# Reading an antibody interface on a DUF3788 protein

The starting design is an antibody Fv, modelled with loops from both chains resting against its target, a bacterial DUF3788 domain-containing protein. Every structure and binding outcome here is computed, and nothing has been measured.

Target: MIDIQNKNSSPSLDEIVEYIRNPVFLEFCEDVKIKFNAKEQLDFSSCSWEYGWNVKFKKSGKNLCTIYPREEYFTVLIVVGKKQKEAVEDILSDCSDRIKDVYHQTKEGNGQKWLMIDLEDKDKTYEDVLRLINIRKN

Starting design: VH: QVQLVQSGAEVKKPGASVKVSCKAFGYTFTGYYMHWVRQAPGQGLEWVGWISPFSSSTRYAQKFQGRVTMTRDTSISTAYMELSRLRSDDTAVYYCARMLQGAGFVYFDYWGQGTMVTVSS VL: DIQMTQSPSSVSASVGDRVTIACQASQSIDGDVNWYQQRPGKAPQLLIYKASNLESGVPSRFSGSGSGTDFTLTINSLQPEDFATYYCQQFALKYVTFGGGTKLEIK

Numbering runs sequentially along each chain, without an antibody numbering scheme. Heavy-chain and light-chain residues belong to the binder.

Target Trp49 sits on a loop, surrounded by heavy-chain Tyr33, His35, Trp50, Met99 and Val106 and light-chain Phe91 and Lys94. CDR-H1 meets a target helix at Asp101 and Gln105, CDR-H2 lies against target Tyr73, and CDR-H3 reaches target Lys107 and Trp114. Each trial edits the parent, meaning the best design so far.

## 1. Light-chain A92L

Q: What happens to binding when the binder carries light-chain A92L?

A: Predicted binding stays level, so the parent is kept. In CDR-L3, alanine only grazes target Ser48, whereas leucine packs against Ser48 and Tyr51. The added contact brings no clear benefit in this parent.

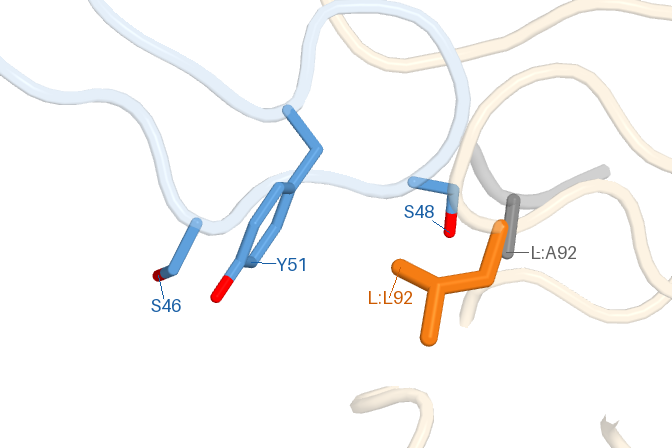
Light-chain A92L beside target Ser46, Ser48 and Tyr51, with the old side chain gray, the new one orange and target residues blue. Dashes in these pictures mark polar contacts in a single prediction; a bond that most other predictions lack is treated as absent in the text.

## 2. Heavy-chain S52H

Q: Does heavy-chain S52H make the binder bind better?

A: Yes, predicted binding rises sharply, and the edit is carried forward. The CDR-H2 serine hardly reaches target Tyr73. Histidine rests against that ring and hydrogen-bonds to target Asp118. A polar ring probably suits this spot because it can serve both an aromatic and an acidic neighbour.

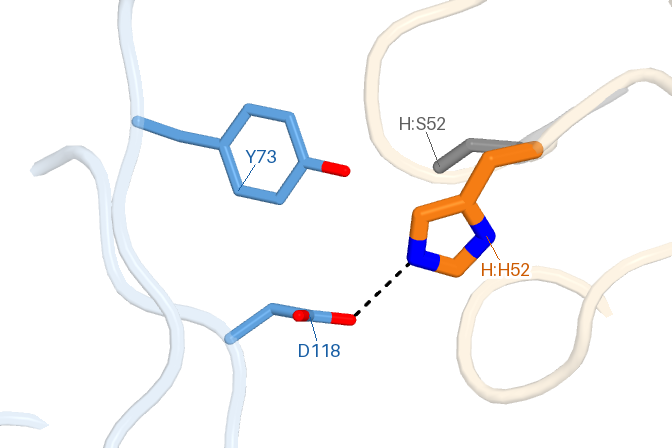
Heavy-chain S52H with target Tyr73 and Asp118.

## 3. Heavy-chain F54K

Q: Following heavy-chain F54K, how does the binder compare with the parent?

A: It is predicted to bind far worse, so phenylalanine stays. This CDR-H2 ring lies across target Tyr73, Arg98, Asp118, Leu119 and Glu120. Lysine forms salt bridges with both acids but leaves Arg98 and Leu119, and CDR-H1 loses contacts with target Asp101. Charge pairing apparently cannot replace the ring's broad packing.

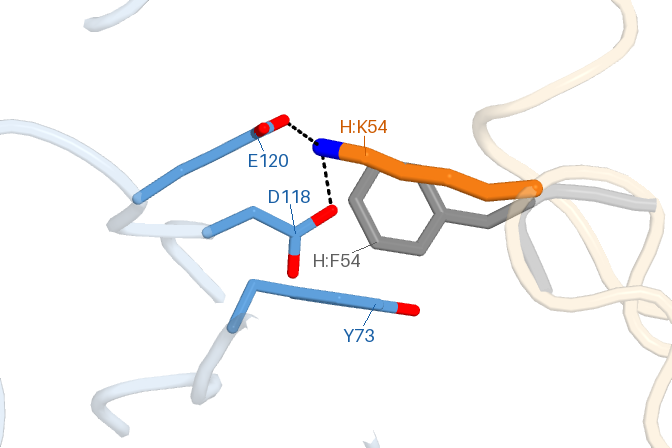
Heavy-chain F54K with target Tyr73, Asp118 and Glu120, the old binder laid onto the new pose.

## 4. Heavy-chain L100K

Q: Would heavy-chain L100K count as an affinity-maturing edit?

A: No, computed affinity erodes badly, and the edit is dropped. The CDR-H3 leucine packs against target Lys107. Placing another positive charge there may cause repulsion, but the variant cannot be positioned reliably, so its contacts are unknown.

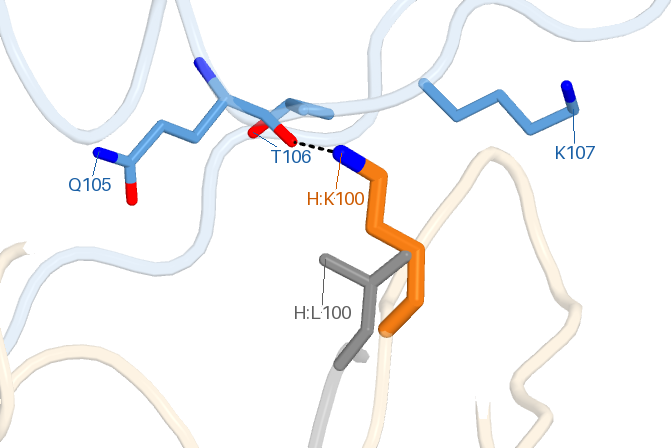
Heavy-chain L100K with target Gln105, Thr106 and Lys107.

## 5. Heavy-chain H35V

Q: What happens to binding with heavy-chain H35V?

A: Modelled binding deteriorates greatly, and the parent stands. Histidine in CDR-H1 touches target Trp49, while the shorter valine finds no consistent partner. The binder shifts, gaining contacts around target Ser48 and Trp49 but losing some at Asp101 and Gln105. The histidine may help seat the tryptophan in a way that lets CDR-H1 reach the helix.

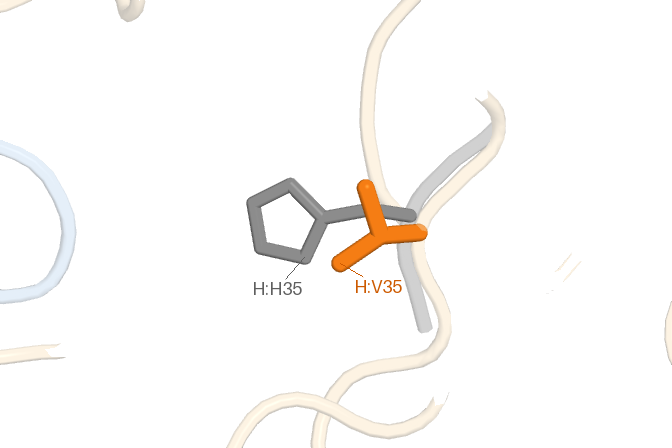
Heavy-chain H35V, the old binder laid onto the new pose, with no target residue near enough to draw.

## 6. Light-chain L93R

Q: Does light-chain L93R improve binding?

A: No, the variant is expected to bind much worse and is set aside. Leucine in CDR-L3 packs against target Tyr51 and makes a backbone-to-backbone hydrogen bond with target Ser48. Arginine keeps neither, and neighbouring light-chain Lys94 loses its salt bridge to target Glu50. A long, charged side chain seems to unsettle this meeting of loops.

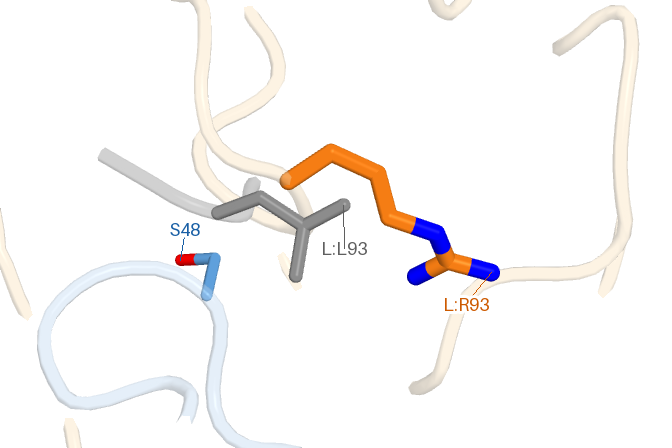
Light-chain L93R with target Ser48, the old binder laid onto the new pose.

## 7. Heavy-chain A103I

Q: After heavy-chain A103I, how does binding compare with the parent's?

A: It is predicted to be worse, so alanine remains. Both side chains touch target Trp114 from CDR-H3, but with isoleucine, heavy-chain His35 loses target Trp49 and heavy-chain Phe105 loses target Lys107. The branched bulk probably disturbs the surrounding fit.

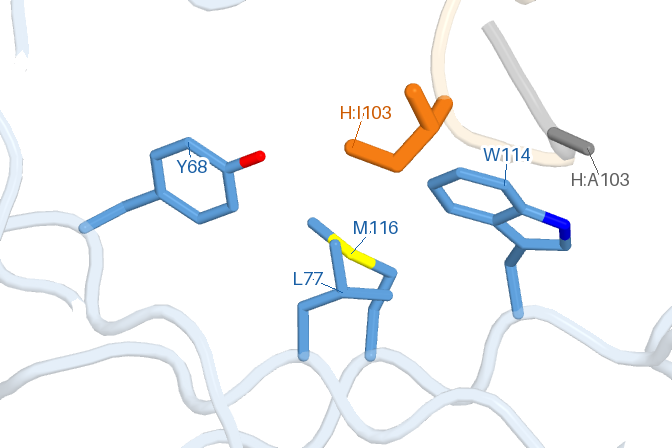
Heavy-chain A103I with target Tyr68, Leu77, Trp114 and Met116.

## 8. Light-chain A92L

Q: Would light-chain A92L mature affinity now that the parent carries heavy-chain His52?

A: Yes, predicted affinity improves, and this becomes the parent. Leucine again packs against target Ser48. Light-chain Leu93 gains contact with target Gln5, while light-chain Phe91 loses its backbone hydrogen bond to Ser48. These contacts do not clearly explain the difference from trial 1, but an edit's value can depend on its background.

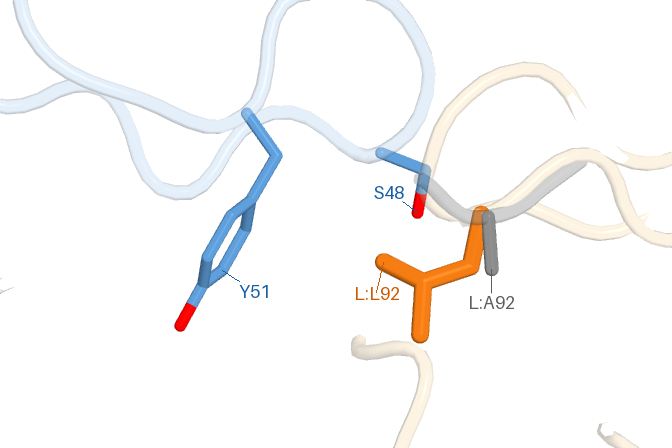
Light-chain A92L with target Ser48 and Tyr51.

## 9. Heavy-chain F54T and S57P, light-chain F91T

Q: What happens when heavy-chain F54T and S57P accompany light-chain F91T?

A: Predicted binding falls steeply, and none is kept. Two rings disappear, one from the patch around target Tyr73 and one from target Ser48 and Trp49. Proline may also constrain CDR-H2, where serine only brushes Tyr73. Lost aromatic packing is a plausible cause, but the variant's placement is uncertain and the edits cannot be judged separately.

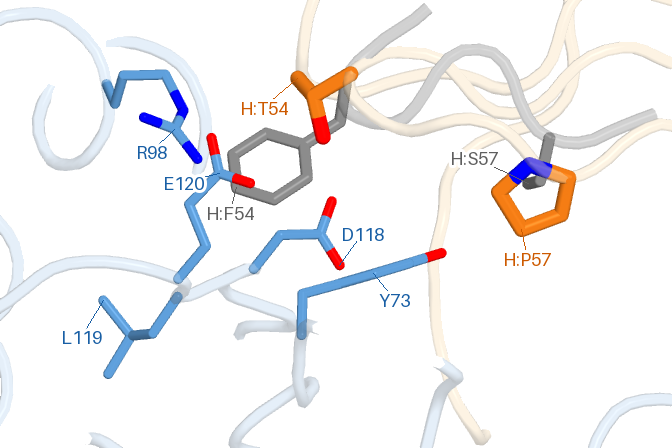
Heavy-chain F54T and S57P with target Tyr73, Arg98, Asp118, Leu119 and Glu120, the variant laid onto the parent's pose.

## 10. Heavy-chain S57V and R98Q, light-chain I29S

Q: Do heavy-chain S57V and R98Q with light-chain I29S strengthen binding?

A: No, computed binding is far weaker, so the parent stays. Heavy-chain Gln98 preserves arginine's hydrogen bond to target Gln105, and the other two positions make little contact before or after. Elsewhere, heavy-chain Tyr32 loses its hydrogen bond to target Asp101. The contacts hardly explain so large a drop; altered support for the loops is one possibility.

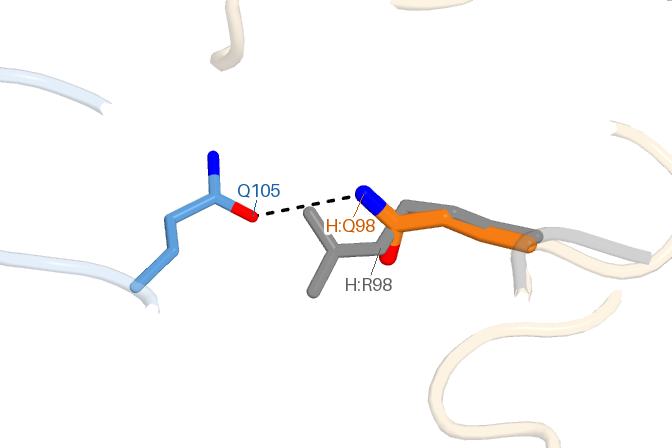
Heavy-chain R98Q with target Gln105.

## 11. Heavy-chain G31I and Y32F, light-chain D32S

Q: Following heavy-chain G31I and Y32F plus light-chain D32S, how does the binder compare?

A: It is predicted to bind better than the parent, and all three edits are carried forward. In CDR-H1, Ile31 packs against target Asp101 and Val102, where glycine has no stable contact. Heavy-chain Phe32 still touches target Gln105 but lacks tyrosine's hydrogen bond to Asp101, and heavy-chain Thr30 gains hydrogen bonds to target Arg98. Light-chain Ser32 gives up aspartate's hydrogen bonds to target Ser48. Better coverage of the helix may outweigh the losses, though no single edit can take the credit.

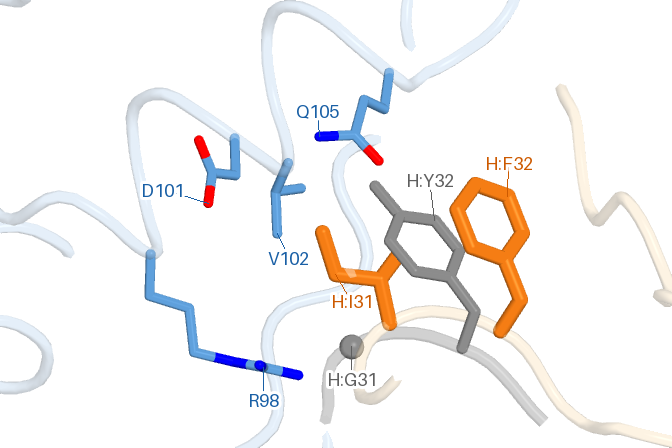
Heavy-chain G31I and Y32F with target Arg98, Asp101, Val102 and Gln105.

## 12. Light-chain L93I

Q: Is light-chain L93I an affinity-maturing edit?

A: No, modelled affinity stays flat, and leucine is retained. Isoleucine preserves both the backbone bond to target Ser48 and the packing against target Tyr51, suggesting that the site tolerates another aliphatic shape.

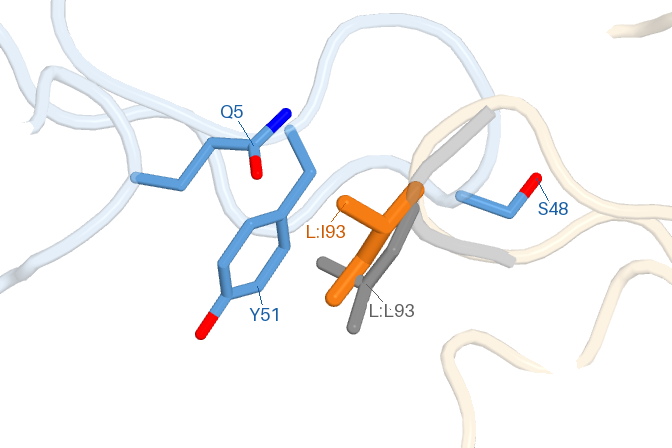
Light-chain L93I with target Gln5, Ser48 and Tyr51.

## 13. Heavy-chain Y27V and R59S, light-chain L92I

Q: What happens with heavy-chain Y27V and R59S alongside light-chain L92I?

A: Binding is expected to deteriorate, so the set is dropped. Valine in CDR-H1 packs more closely against target Gln105 than tyrosine does, serine loses arginine's faint contact with target Gln5, and light-chain position 92 skims target Ser48 either way. CDR-H1 gains other packing, but heavy-chain Thr30 loses its hydrogen bonds to target Arg98 and heavy-chain Phe32 leaves Gln105. That exchange may be unfavourable, whichever edit causes it.

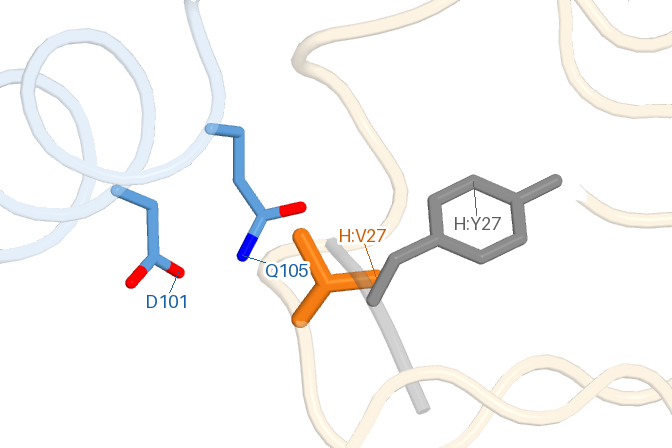
Heavy-chain Y27V with target Asp101 and Gln105.

## 14. Light-chain L93V

Q: Does light-chain L93V make binding stronger?

A: No, predicted binding is about the same, and the parent is unchanged. Valine maintains the contacts with target Ser48 and Tyr51 and also touches target Gln5. Considered alongside isoleucine and arginine, it suggests that nonpolar character matters more here than exact size.

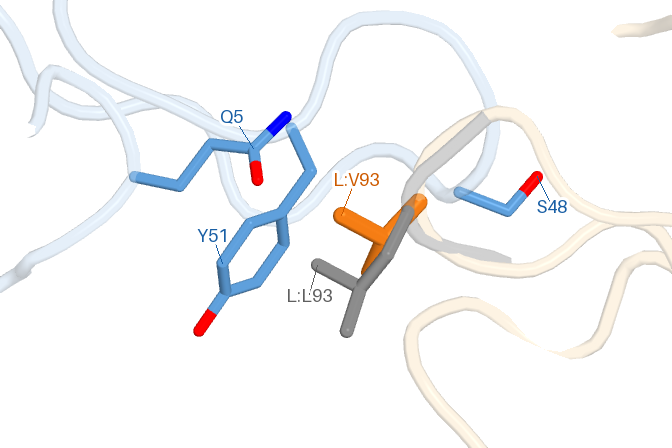
Light-chain L93V with target Gln5, Ser48 and Tyr51.

## 15. Heavy-chain G102F

Q: After heavy-chain G102F, how does the binder compare with the parent?

A: It is predicted to bind comparably, so glycine stays. This CDR-H3 glycine lightly touches target Lys107 and Trp114, while phenylalanine lies along target Lys107, Glu108 and Gly109. However, heavy-chain Gln101, Ala103 and Phe105 lose their packing with target Met116, Gly109 and Lys107, respectively. Gains and losses appear to cancel.

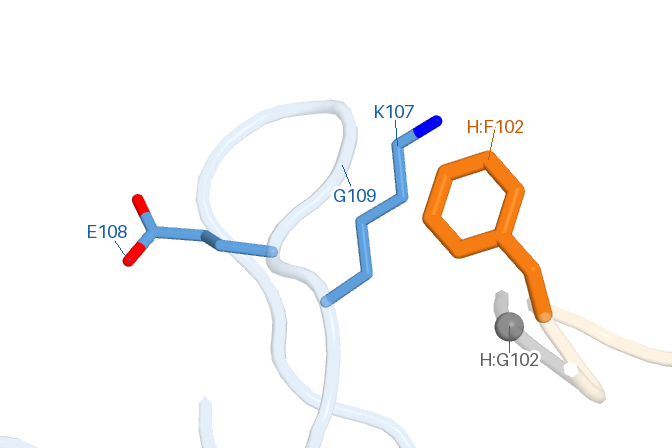
Heavy-chain G102F with target Lys107, Glu108 and Gly109.

## 16. Heavy-chain F54R

Q: Would heavy-chain F54R mature affinity?

A: No, computed affinity erodes, and the edit is not kept. Arginine forms a salt bridge with target Glu120 but lacks phenylalanine's packing against target Tyr73 and Leu119. It also brings positive charge near target Arg98, which loses its hydrogen bonds to heavy-chain Thr30. As with lysine, a salt bridge seems a poor trade for the ring.

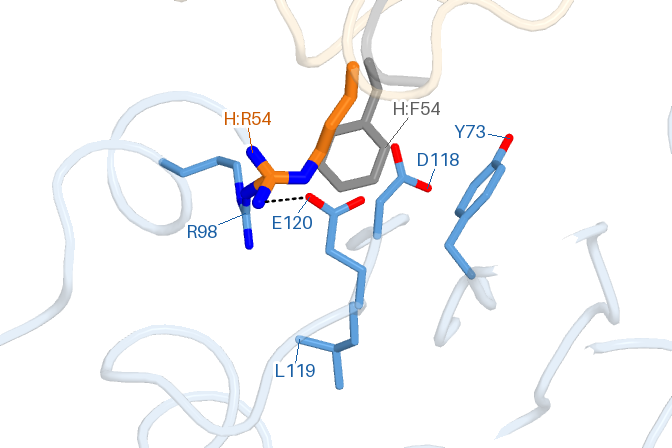
Heavy-chain F54R with target Tyr73, Arg98, Asp118, Leu119 and Glu120.

## What the target wants from a binder

The best design comes from trial 11 and carries heavy-chain G31I, Y32F and S52H with light-chain D32S and A92L. Its interface is modelled with confidence, and it is predicted to bind far better than the start.

Final design: VH: QVQLVQSGAEVKKPGASVKVSCKAFGYTFTIFYMHWVRQAPGQGLEWVGWIHPFSSSTRYAQKFQGRVTMTRDTSISTAYMELSRLRSDDTAVYYCARMLQGAGFVYFDYWGQGTMVTVSS VL: DIQMTQSPSSVSASVGDRVTIACQASQSIDGSVNWYQQRPGKAPQLLIYKASNLESGVPSRFSGSGSGTDFTLTINSLQPEDFATYYCQQFLLKYVTFGGGTKLEIK

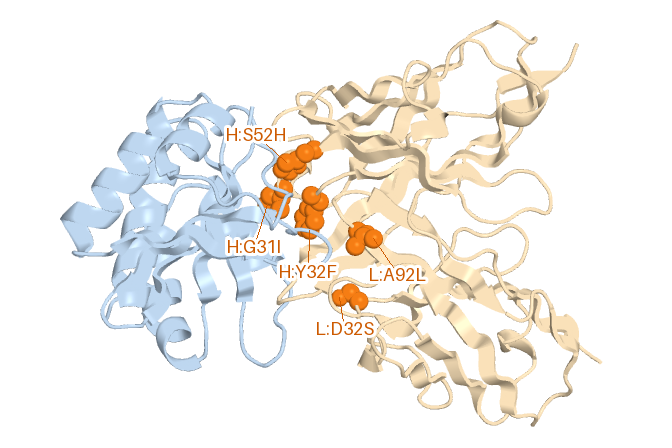
The final complex, with the target pale blue, the binder pale orange and side chains that differ from the start as orange spheres.

The predictions favor rings in CDR-H2: heavy-chain His52 to engage target Tyr73 and Asp118, and heavy-chain Phe54 to cover the adjoining patch. They also favor keeping the largely aromatic enclosure of target Trp49, including heavy-chain His35, with an aliphatic residue at light-chain position 93 against target Tyr51. Leucine at light-chain position 92 can help, depending on the parent.

Along the target helix, heavy-chain Ile31 and Phe32 are favored as part of a set with light-chain Ser32. In CDR-H3, the preference is for nonpolar Leu100 against target Lys107 and small Ala103 against target Trp114.

The predictions argue against positive charge at heavy-chain positions 54 and 100 or light-chain position 93, and against extra bulk or new salt bridges that come at the cost of existing packing.